Editing a minibinder against a DUF4178 domain-containing protein

A binder at this site on the DUF4178 domain-containing protein from Paenibacillus faces a mixed chemical problem. Aromatic rings, which favor a nonpolar covering, lie among charged side chains and the backbone of a β-strand, which need polar partners if they give up their water. The binder has to serve both with one small surface.

Target sequence: MYSCIHCGSVYLRKTDADKCVDQEVETPLIEVGKLLIDHSYDRETVIRCFSIKKAGHEISYQFEWLEPEGNEWKYVFTVNSNRCLKDHFSEQI

Starting minibinder, 64 residues: GSNKITINSFLVLTDDGSYDVKLIVETPKGGLKEFIFKTEKEADEAIEKIKKRTDKPVEVINHN

Modelled complex:
Amino acid sequence: MYSCIHCGSVYLRKTDADKCVDQEVETPLIEVGKLLIDHSYDRETVIRCFSIKKAGHEISYQFEWLEPEGNEWKYVFTVNSNRCLKDHFSEQI
Amino acid sequence: GSNKITINSFLVLTDDGSYDVKLIVETPKGGLKEFIFKTEKEADEAIEKIKKRTDKPVEVINHN
């Protein structure tokens, strides 16, 4: 049995495991503490990255968002993969 | 594309036998945001705040 060193998927054949290992492995696009503008909703929301973790071949980001009325960081959410991050990233005007 | 926000709500059994509430929020841009709450009240409050941030229809689907 052969496994991918990145995601731990198990394969019967070494060649299948090698194909998994050769797939792109993401690297972080931002660092912890980064402030972004979240454009998912019609009203813009400020979010702050507070955790970055490797999730197999992808990066898992955790953000908090600033509640407009109280100026407090509330509601933690997770965004997986750099592609999903781009939906929230630098698309602000 | 859809011009709506979809929120799928799930009860998730934890190690101690209690349930968390998980929200999967889909936006028109295709991004997925995952929220975890300890109570349905907290999840409902988050849903209301999301509704206040958008003029788009918000569809909430409960999978409990």

All structures and outcomes described here come from computation, and none has been measured in an experiment.

In the starting model, the binder's third strand pairs with the target through a backbone hydrogen bond between binder E34 and target T78. The binder's helix lies against target Y41, W65 and Y75, and the loop after it reaches target D42. Each mutant is made from and compared with the baseline, meaning the best design so far. Edits are always in the binder, and target residues are labelled as such.

1. G31L+K33P changes the third strand. G31 has no steady contact with the target, whereas K33 forms a salt bridge with target D38, hydrogen bonds to target S40 and Y41, and rests against target F77. The mutant ranks far worse and cannot be placed on the target with confidence. Proline removes both the charged amine and the backbone NH, so it probably harms the polar contacts and the strand alike, though the two edits are not separated here.

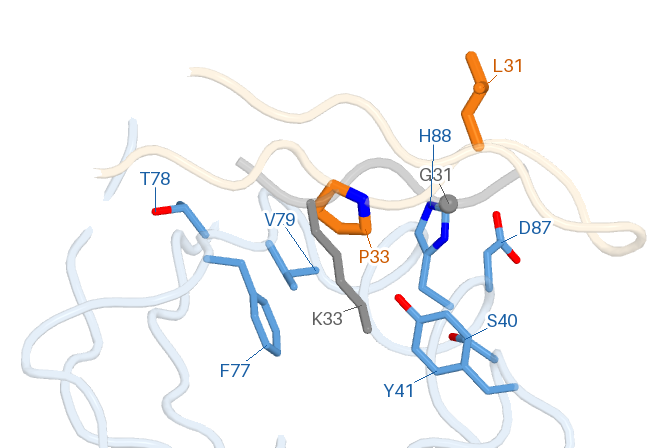
G31L+K33P near target S40, Y41, F77, V79 and H88, with old side chains in gray, new ones in orange and target residues in blue. The close-ups each come from a single predicted structure, whose polar contacts are dashed; the text goes by what most predictions agree on, which may be fewer bonds.

2. K49H replaces a helix lysine that lies against target W65 and Y75 and forms a salt bridge with target E67. The ranking is about the same, so the baseline stays. Histidine keeps both ring contacts and loses the salt bridge, while binder F35 now reaches target W65. The charge pair may be worth little, or the added packing may offset its loss.

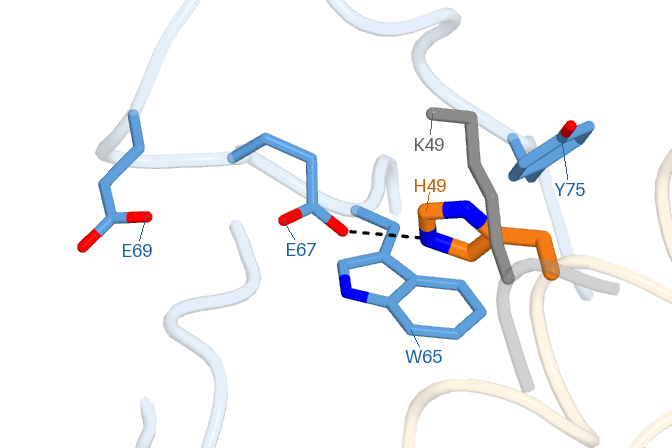
K49H with target W65, E67, E69 and Y75.

3. K49A cuts the same lysine, the partner of target W65, E67 and Y75, back to a methyl group. This mutant performs on a par with the baseline and is not kept. Alanine touches only target Y75, which suggests that neither the salt bridge nor the contact with target W65 matters much at this position.

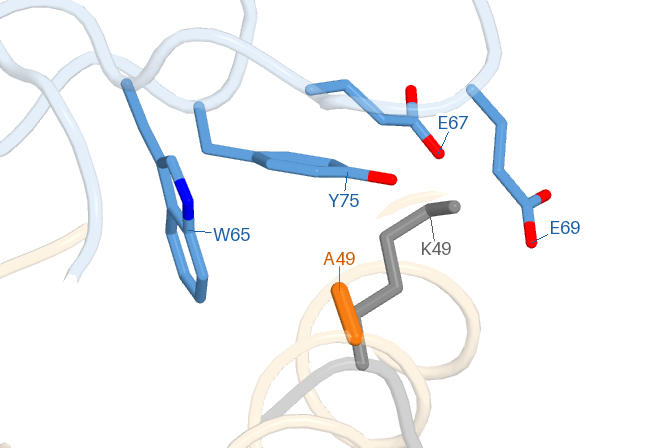
K49A with target W65, E67, E69 and Y75.

4. G31E+K49L puts an acid at the glycine that lacks a steady partner, and a leucine in place of the lysine beside target W65, E67 and Y75. The pair underperforms in silico. No reliable binding arrangement emerges, so there are no new contacts to read. Since position 49 tolerates histidine and alanine, the glutamate is the likelier cause, but neither edit is tested alone.

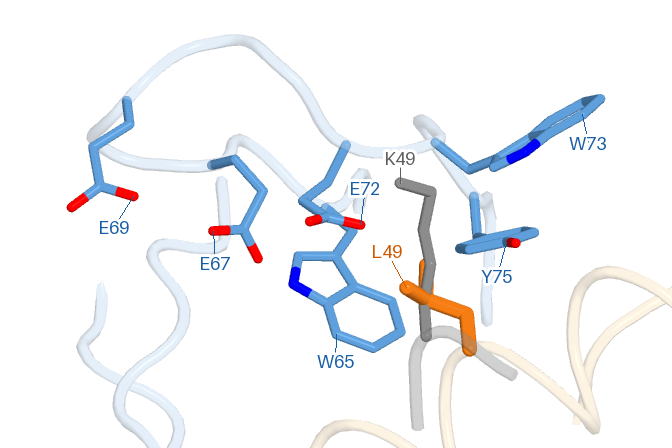
The K49L edit with target W65, E67, W73 and Y75.

5. G31L by itself adds a branched nonpolar side chain where glycine makes no lasting contact. It ranks far better and becomes the baseline. L31 settles against target V79, C84, H88 and F89, and burying this largely nonpolar patch is the likely source of the gain. The result also points to K33P as the trouble in the first mutant, showing how a harmful edit can hide a useful one.

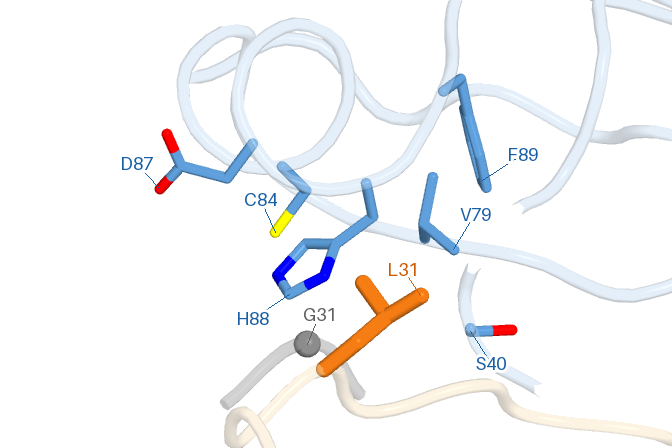
G31L with target V79, C84, H88 and F89.

6. E34D shortens the residue whose backbone bonds to that of target T78. The ranking hardly moves, and E34 is retained. Aspartate makes the same bond, as expected of an interaction that does not use the side chain. Elsewhere, binder K52 gains a backbone hydrogen bond to target R43 and L31 loses touch with target C84, with no evident net effect.

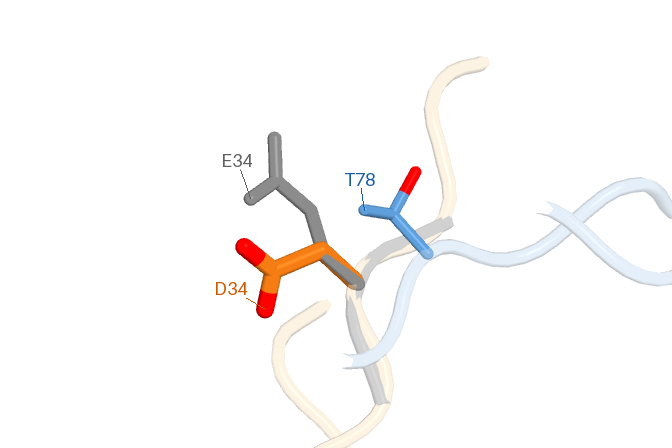
E34D with target T78.

7. L32P+A46L alters a strand leucine that only grazes target T78 and V79, along with a helix alanine that touches target Y75. In silico, it underperforms by a wide margin. P32 remains at the fringe of the interface and L46 reaches target W65 as well as Y75, but binder R53 and D55 lose their backbone hydrogen bonds to the target loop carrying D42 and R43. A proline next to K33 may distort the strand and shift the binder, although this pair cannot establish that.

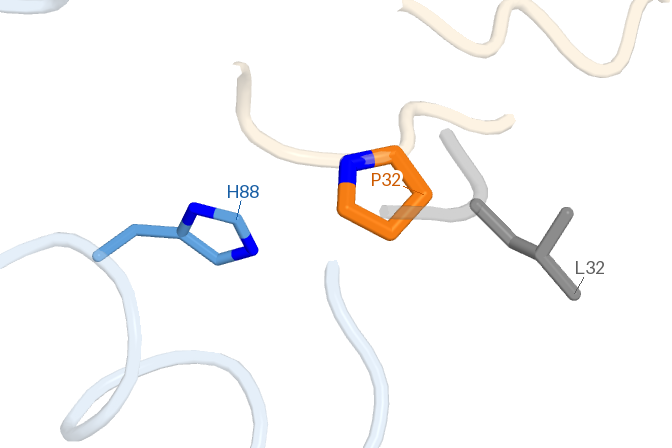
The L32P edit with target H88.

8. I50L moves the branch point of a helix residue that, in the current baseline, contacts target Y41 and W65. The result is essentially a tie, and isoleucine stays. L50 only brushes target Y41, while binder T27 and P28 close in on that ring and T27 bonds to the backbone of target S40. K33 loses its hydrogen bonds to target S40 and Y41, so gains and losses may roughly cancel.

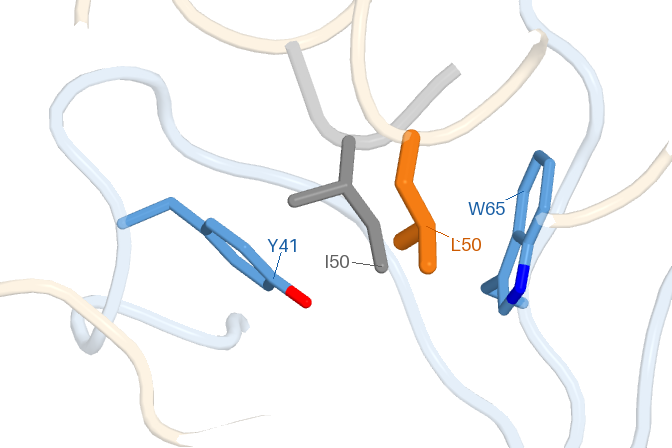
I50L with target Y41 and W65.

9. K33R exchanges one positive side chain for another at the position that engages target D38, S40, Y41 and F77. It ranks far worse. Arginine keeps the salt bridge, the bond to target S40 and the contact with target F77, but leans on target Y41 instead of hydrogen bonding to it. That difference hardly explains so large a drop, since I50L loses the same bond without penalty. Perhaps the broad guanidinium group fits poorly where lysine's compact amine sits.

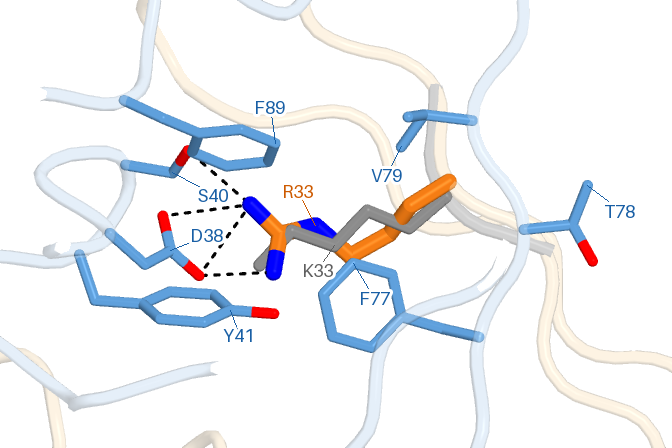
K33R with target D38, S40, Y41 and F77.

10. L31M puts a longer, unbranched side chain in place of the leucine covering target V79, C84, H88 and F89. The mutant underperforms the baseline in silico. Methionine reaches the same residues, so the contacts alone give no explanation. Leucine's shape may fit more closely, with less flexibility to give up on binding.

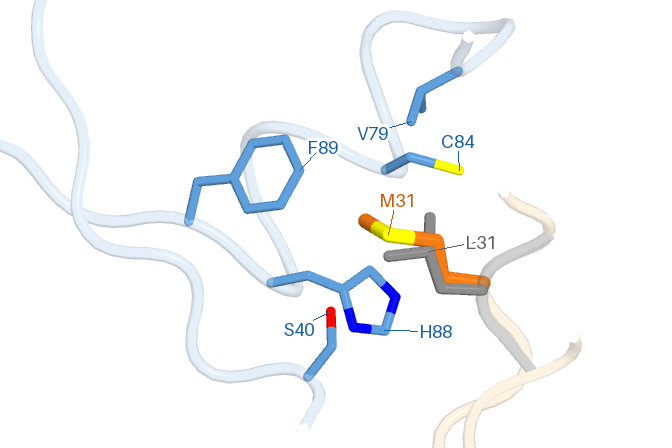
L31M with target V79, C84, H88 and F89.

11. K49S replaces a lysine that now lies along target W65, E67 and Y75 and forms salt bridges with target E67 and E69. There is no appreciable change in rank, and the baseline stands. Serine hydrogen bonds to target E67 and still touches target Y75. The salt bridges again appear dispensable, possibly because water competes well for these charges.

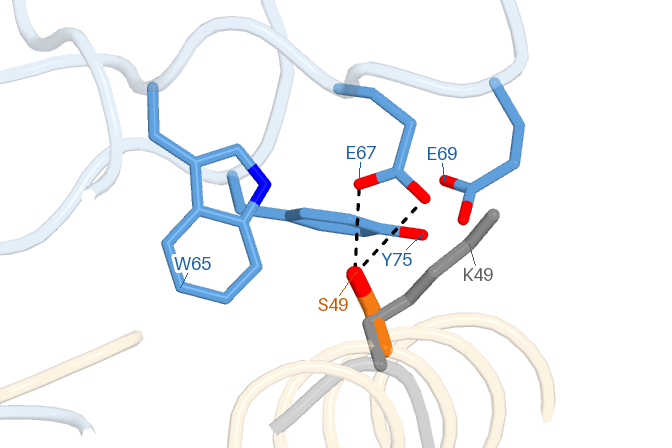
K49S with target W65, E67, E69 and Y75.

12. L31N+R53Y changes the leucine on the nonpolar patch and an arginine at the end of the helix. R53 rests against target Y41, R43 and T45, and its backbone bonds to those of target D42 and R43. This combination ranks worse. N31 hydrogen bonds to target S40 but keeps only target H88 from the patch, while Y53 preserves the arginine's packing and loses the bond to target D42. Uncovering the patch is a plausible cause, though the tyrosine may contribute.

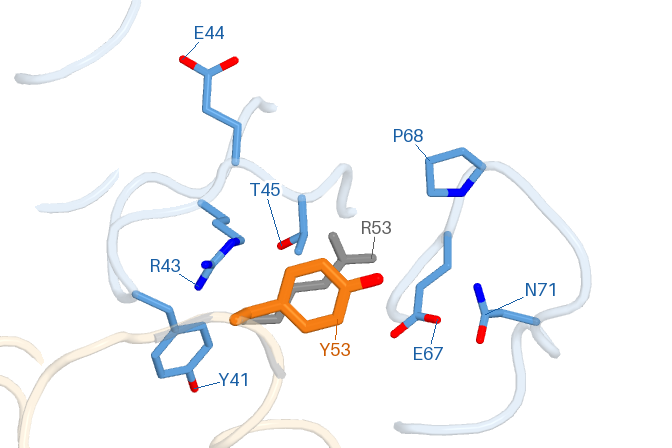
The R53Y edit with target Y41, R43, T45 and P68.

13. A46V+K49R enlarges two helix residues, the alanine touching target Y75 and the lysine beside target W65, E67, E69 and Y75. The mutant comes out about level with the baseline, and neither edit is adopted. V46 still meets target Y75, and R49 keeps the lysine's packing but trades the salt bridges for a hydrogen bond to the backbone of target L66. Target Y75 also gains a hydrogen bond from binder E45 and loses contact with binder F37, so the interface seems rearranged without net benefit.

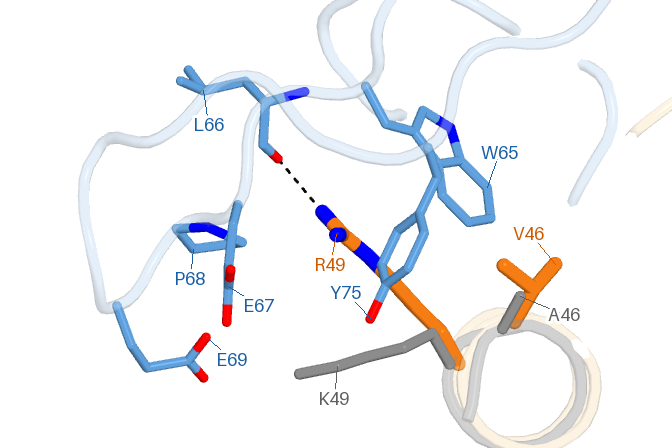
A46V+K49R with target W65, L66, E67, E69 and Y75.

14. K33F+R53W substitutes aromatic rings for the lysine bonded to target D38, S40 and Y41 and the arginine lying against target Y41, R43 and T45. It ranks far worse, and the prediction yields no trustworthy placement of the binder. Phenylalanine cannot supply lysine's polar bonds, which fits the earlier losses at position 33, but the bulky tryptophan could also be responsible.

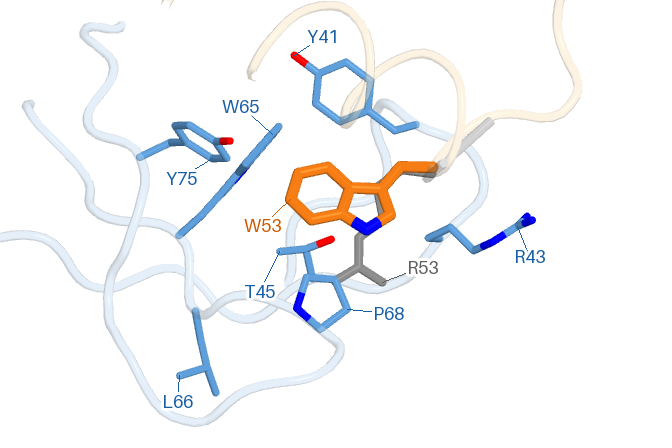
The R53W edit with target Y41, R43, T45 and W65.

15. A46L+R53L places leucines at the alanine next to target Y75 and at the arginine that contacts target Y41, D42, R43 and T45. The mutant outperforms the baseline in silico, and both edits are carried forward with G31L. L46 lies against target Y75, while L53 meets target Y41, R43 and W65 and keeps a backbone hydrogen bond to target R43. In addition, binder E34 gains a hydrogen bond to target N80, and binder D55 no longer sits close to the like charge of target D42. Better nonpolar cover for the rings and less repulsion may both help, but neither leucine can be credited alone.

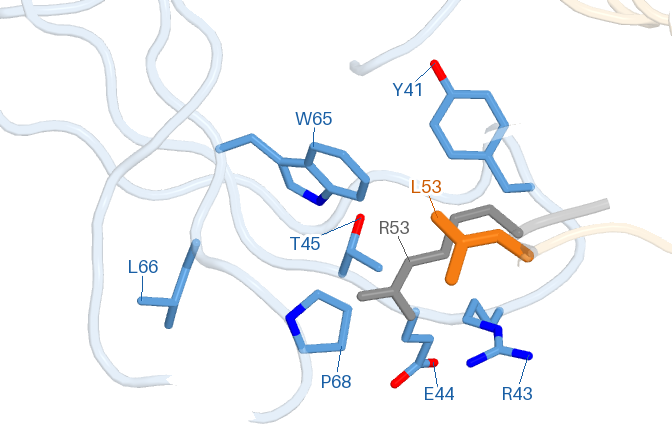
The R53L edit with target Y41, R43, T45 and W65.

16. F35I removes a ring from the third strand that contacts target Y75 and F77. Against the new baseline, it ranks worse. Isoleucine reaches only target F77, the bond from E34 to target N80 disappears, and D55 is again close to target D42. The phenyl ring probably provides the reach needed to span both target aromatics.

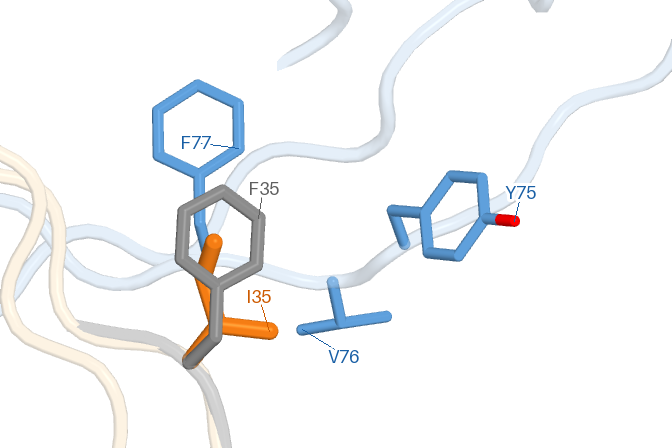
F35I with target Y75, V76 and F77.

17. F37Y adds a hydroxyl to another strand phenylalanine, which rests on target Y75. This edit underperforms in silico. The tyrosine makes only glancing contact with target Y75, perhaps because the ring shifts to give its hydroxyl room or access to water.

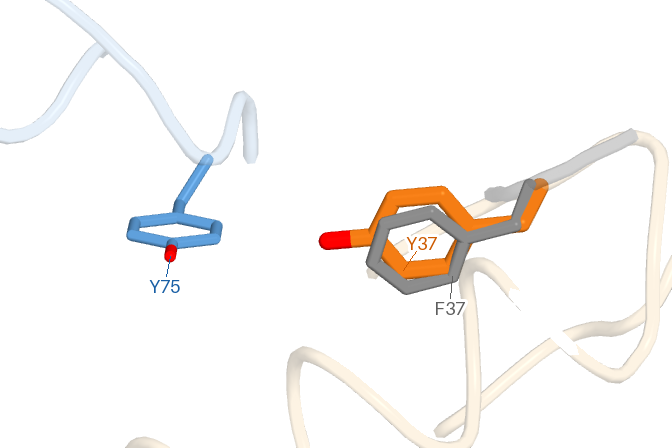
F37Y with target Y75.

18. K33H puts a shorter, mostly neutral side chain in place of the lysine that engages target D38, S40, Y41 and F77. The mutant ranks far worse. Histidine still hydrogen bonds to target Y41 and touches target F77, but the links to target D38 and S40 are gone, as is the bond from E34 to target N80. Taken with K33R, this suggests that the position needs lysine's shape as well as its charge.

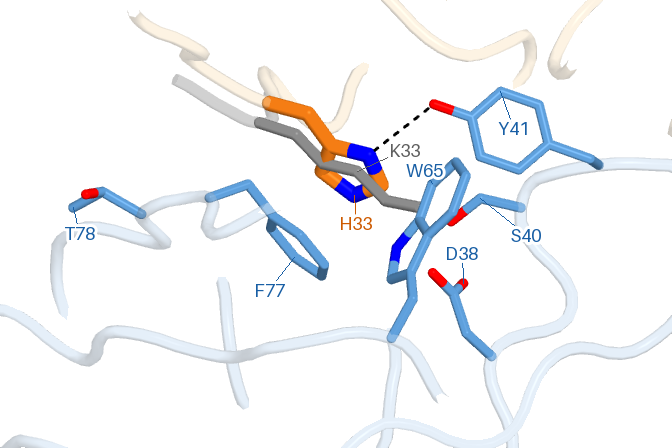
K33H with target D38, S40, Y41 and F77.

The best design is mutant 15, which carries G31L+A46L+R53L. It ranks far better than the starting design, and its interface is predicted with confidence.

Final sequence: GSNKITINSFLVLTDDGSYDVKLIVETPKGLLKEFIFKTEKEADELIEKIKKLTDKPVEVINHN

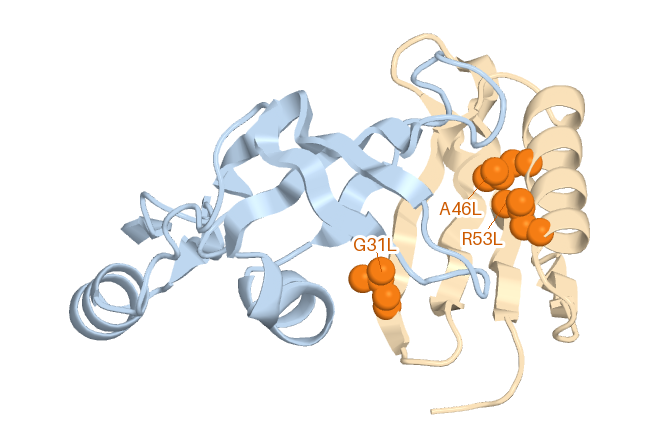
The whole final complex, with the target in pale blue, the binder in pale orange and the side chains from G31L+A46L+R53L as orange spheres.

For this target, the predictions favor a binder strand that pairs with the backbone of target T78 and presents a specific row of side chains. Position 31 does best with leucine against target V79, H88 and F89, ahead of both methionine and glycine. Position 33 calls for lysine, with its amine among target D38, S40 and Y41, and even arginine ranks far worse there. Phenylalanine is preferred at 35, over target Y75 and F77, and at 37, beside target Y75.

On the helix, the predictions favor leucines at 46 and 53, taken together, against target Y75, Y41 and W65. Position 49 accepts varied side chains and does not appear to need a salt bridge, while aspartate at 34 and leucine at 50 make little difference. The changes to avoid for predicted binding are replacing K33 and weakening the aromatic contacts of F35 or F37. Proline in the pairing strand and polar or acidic residues at 31 also look unfavorable, although that evidence comes only from paired edits.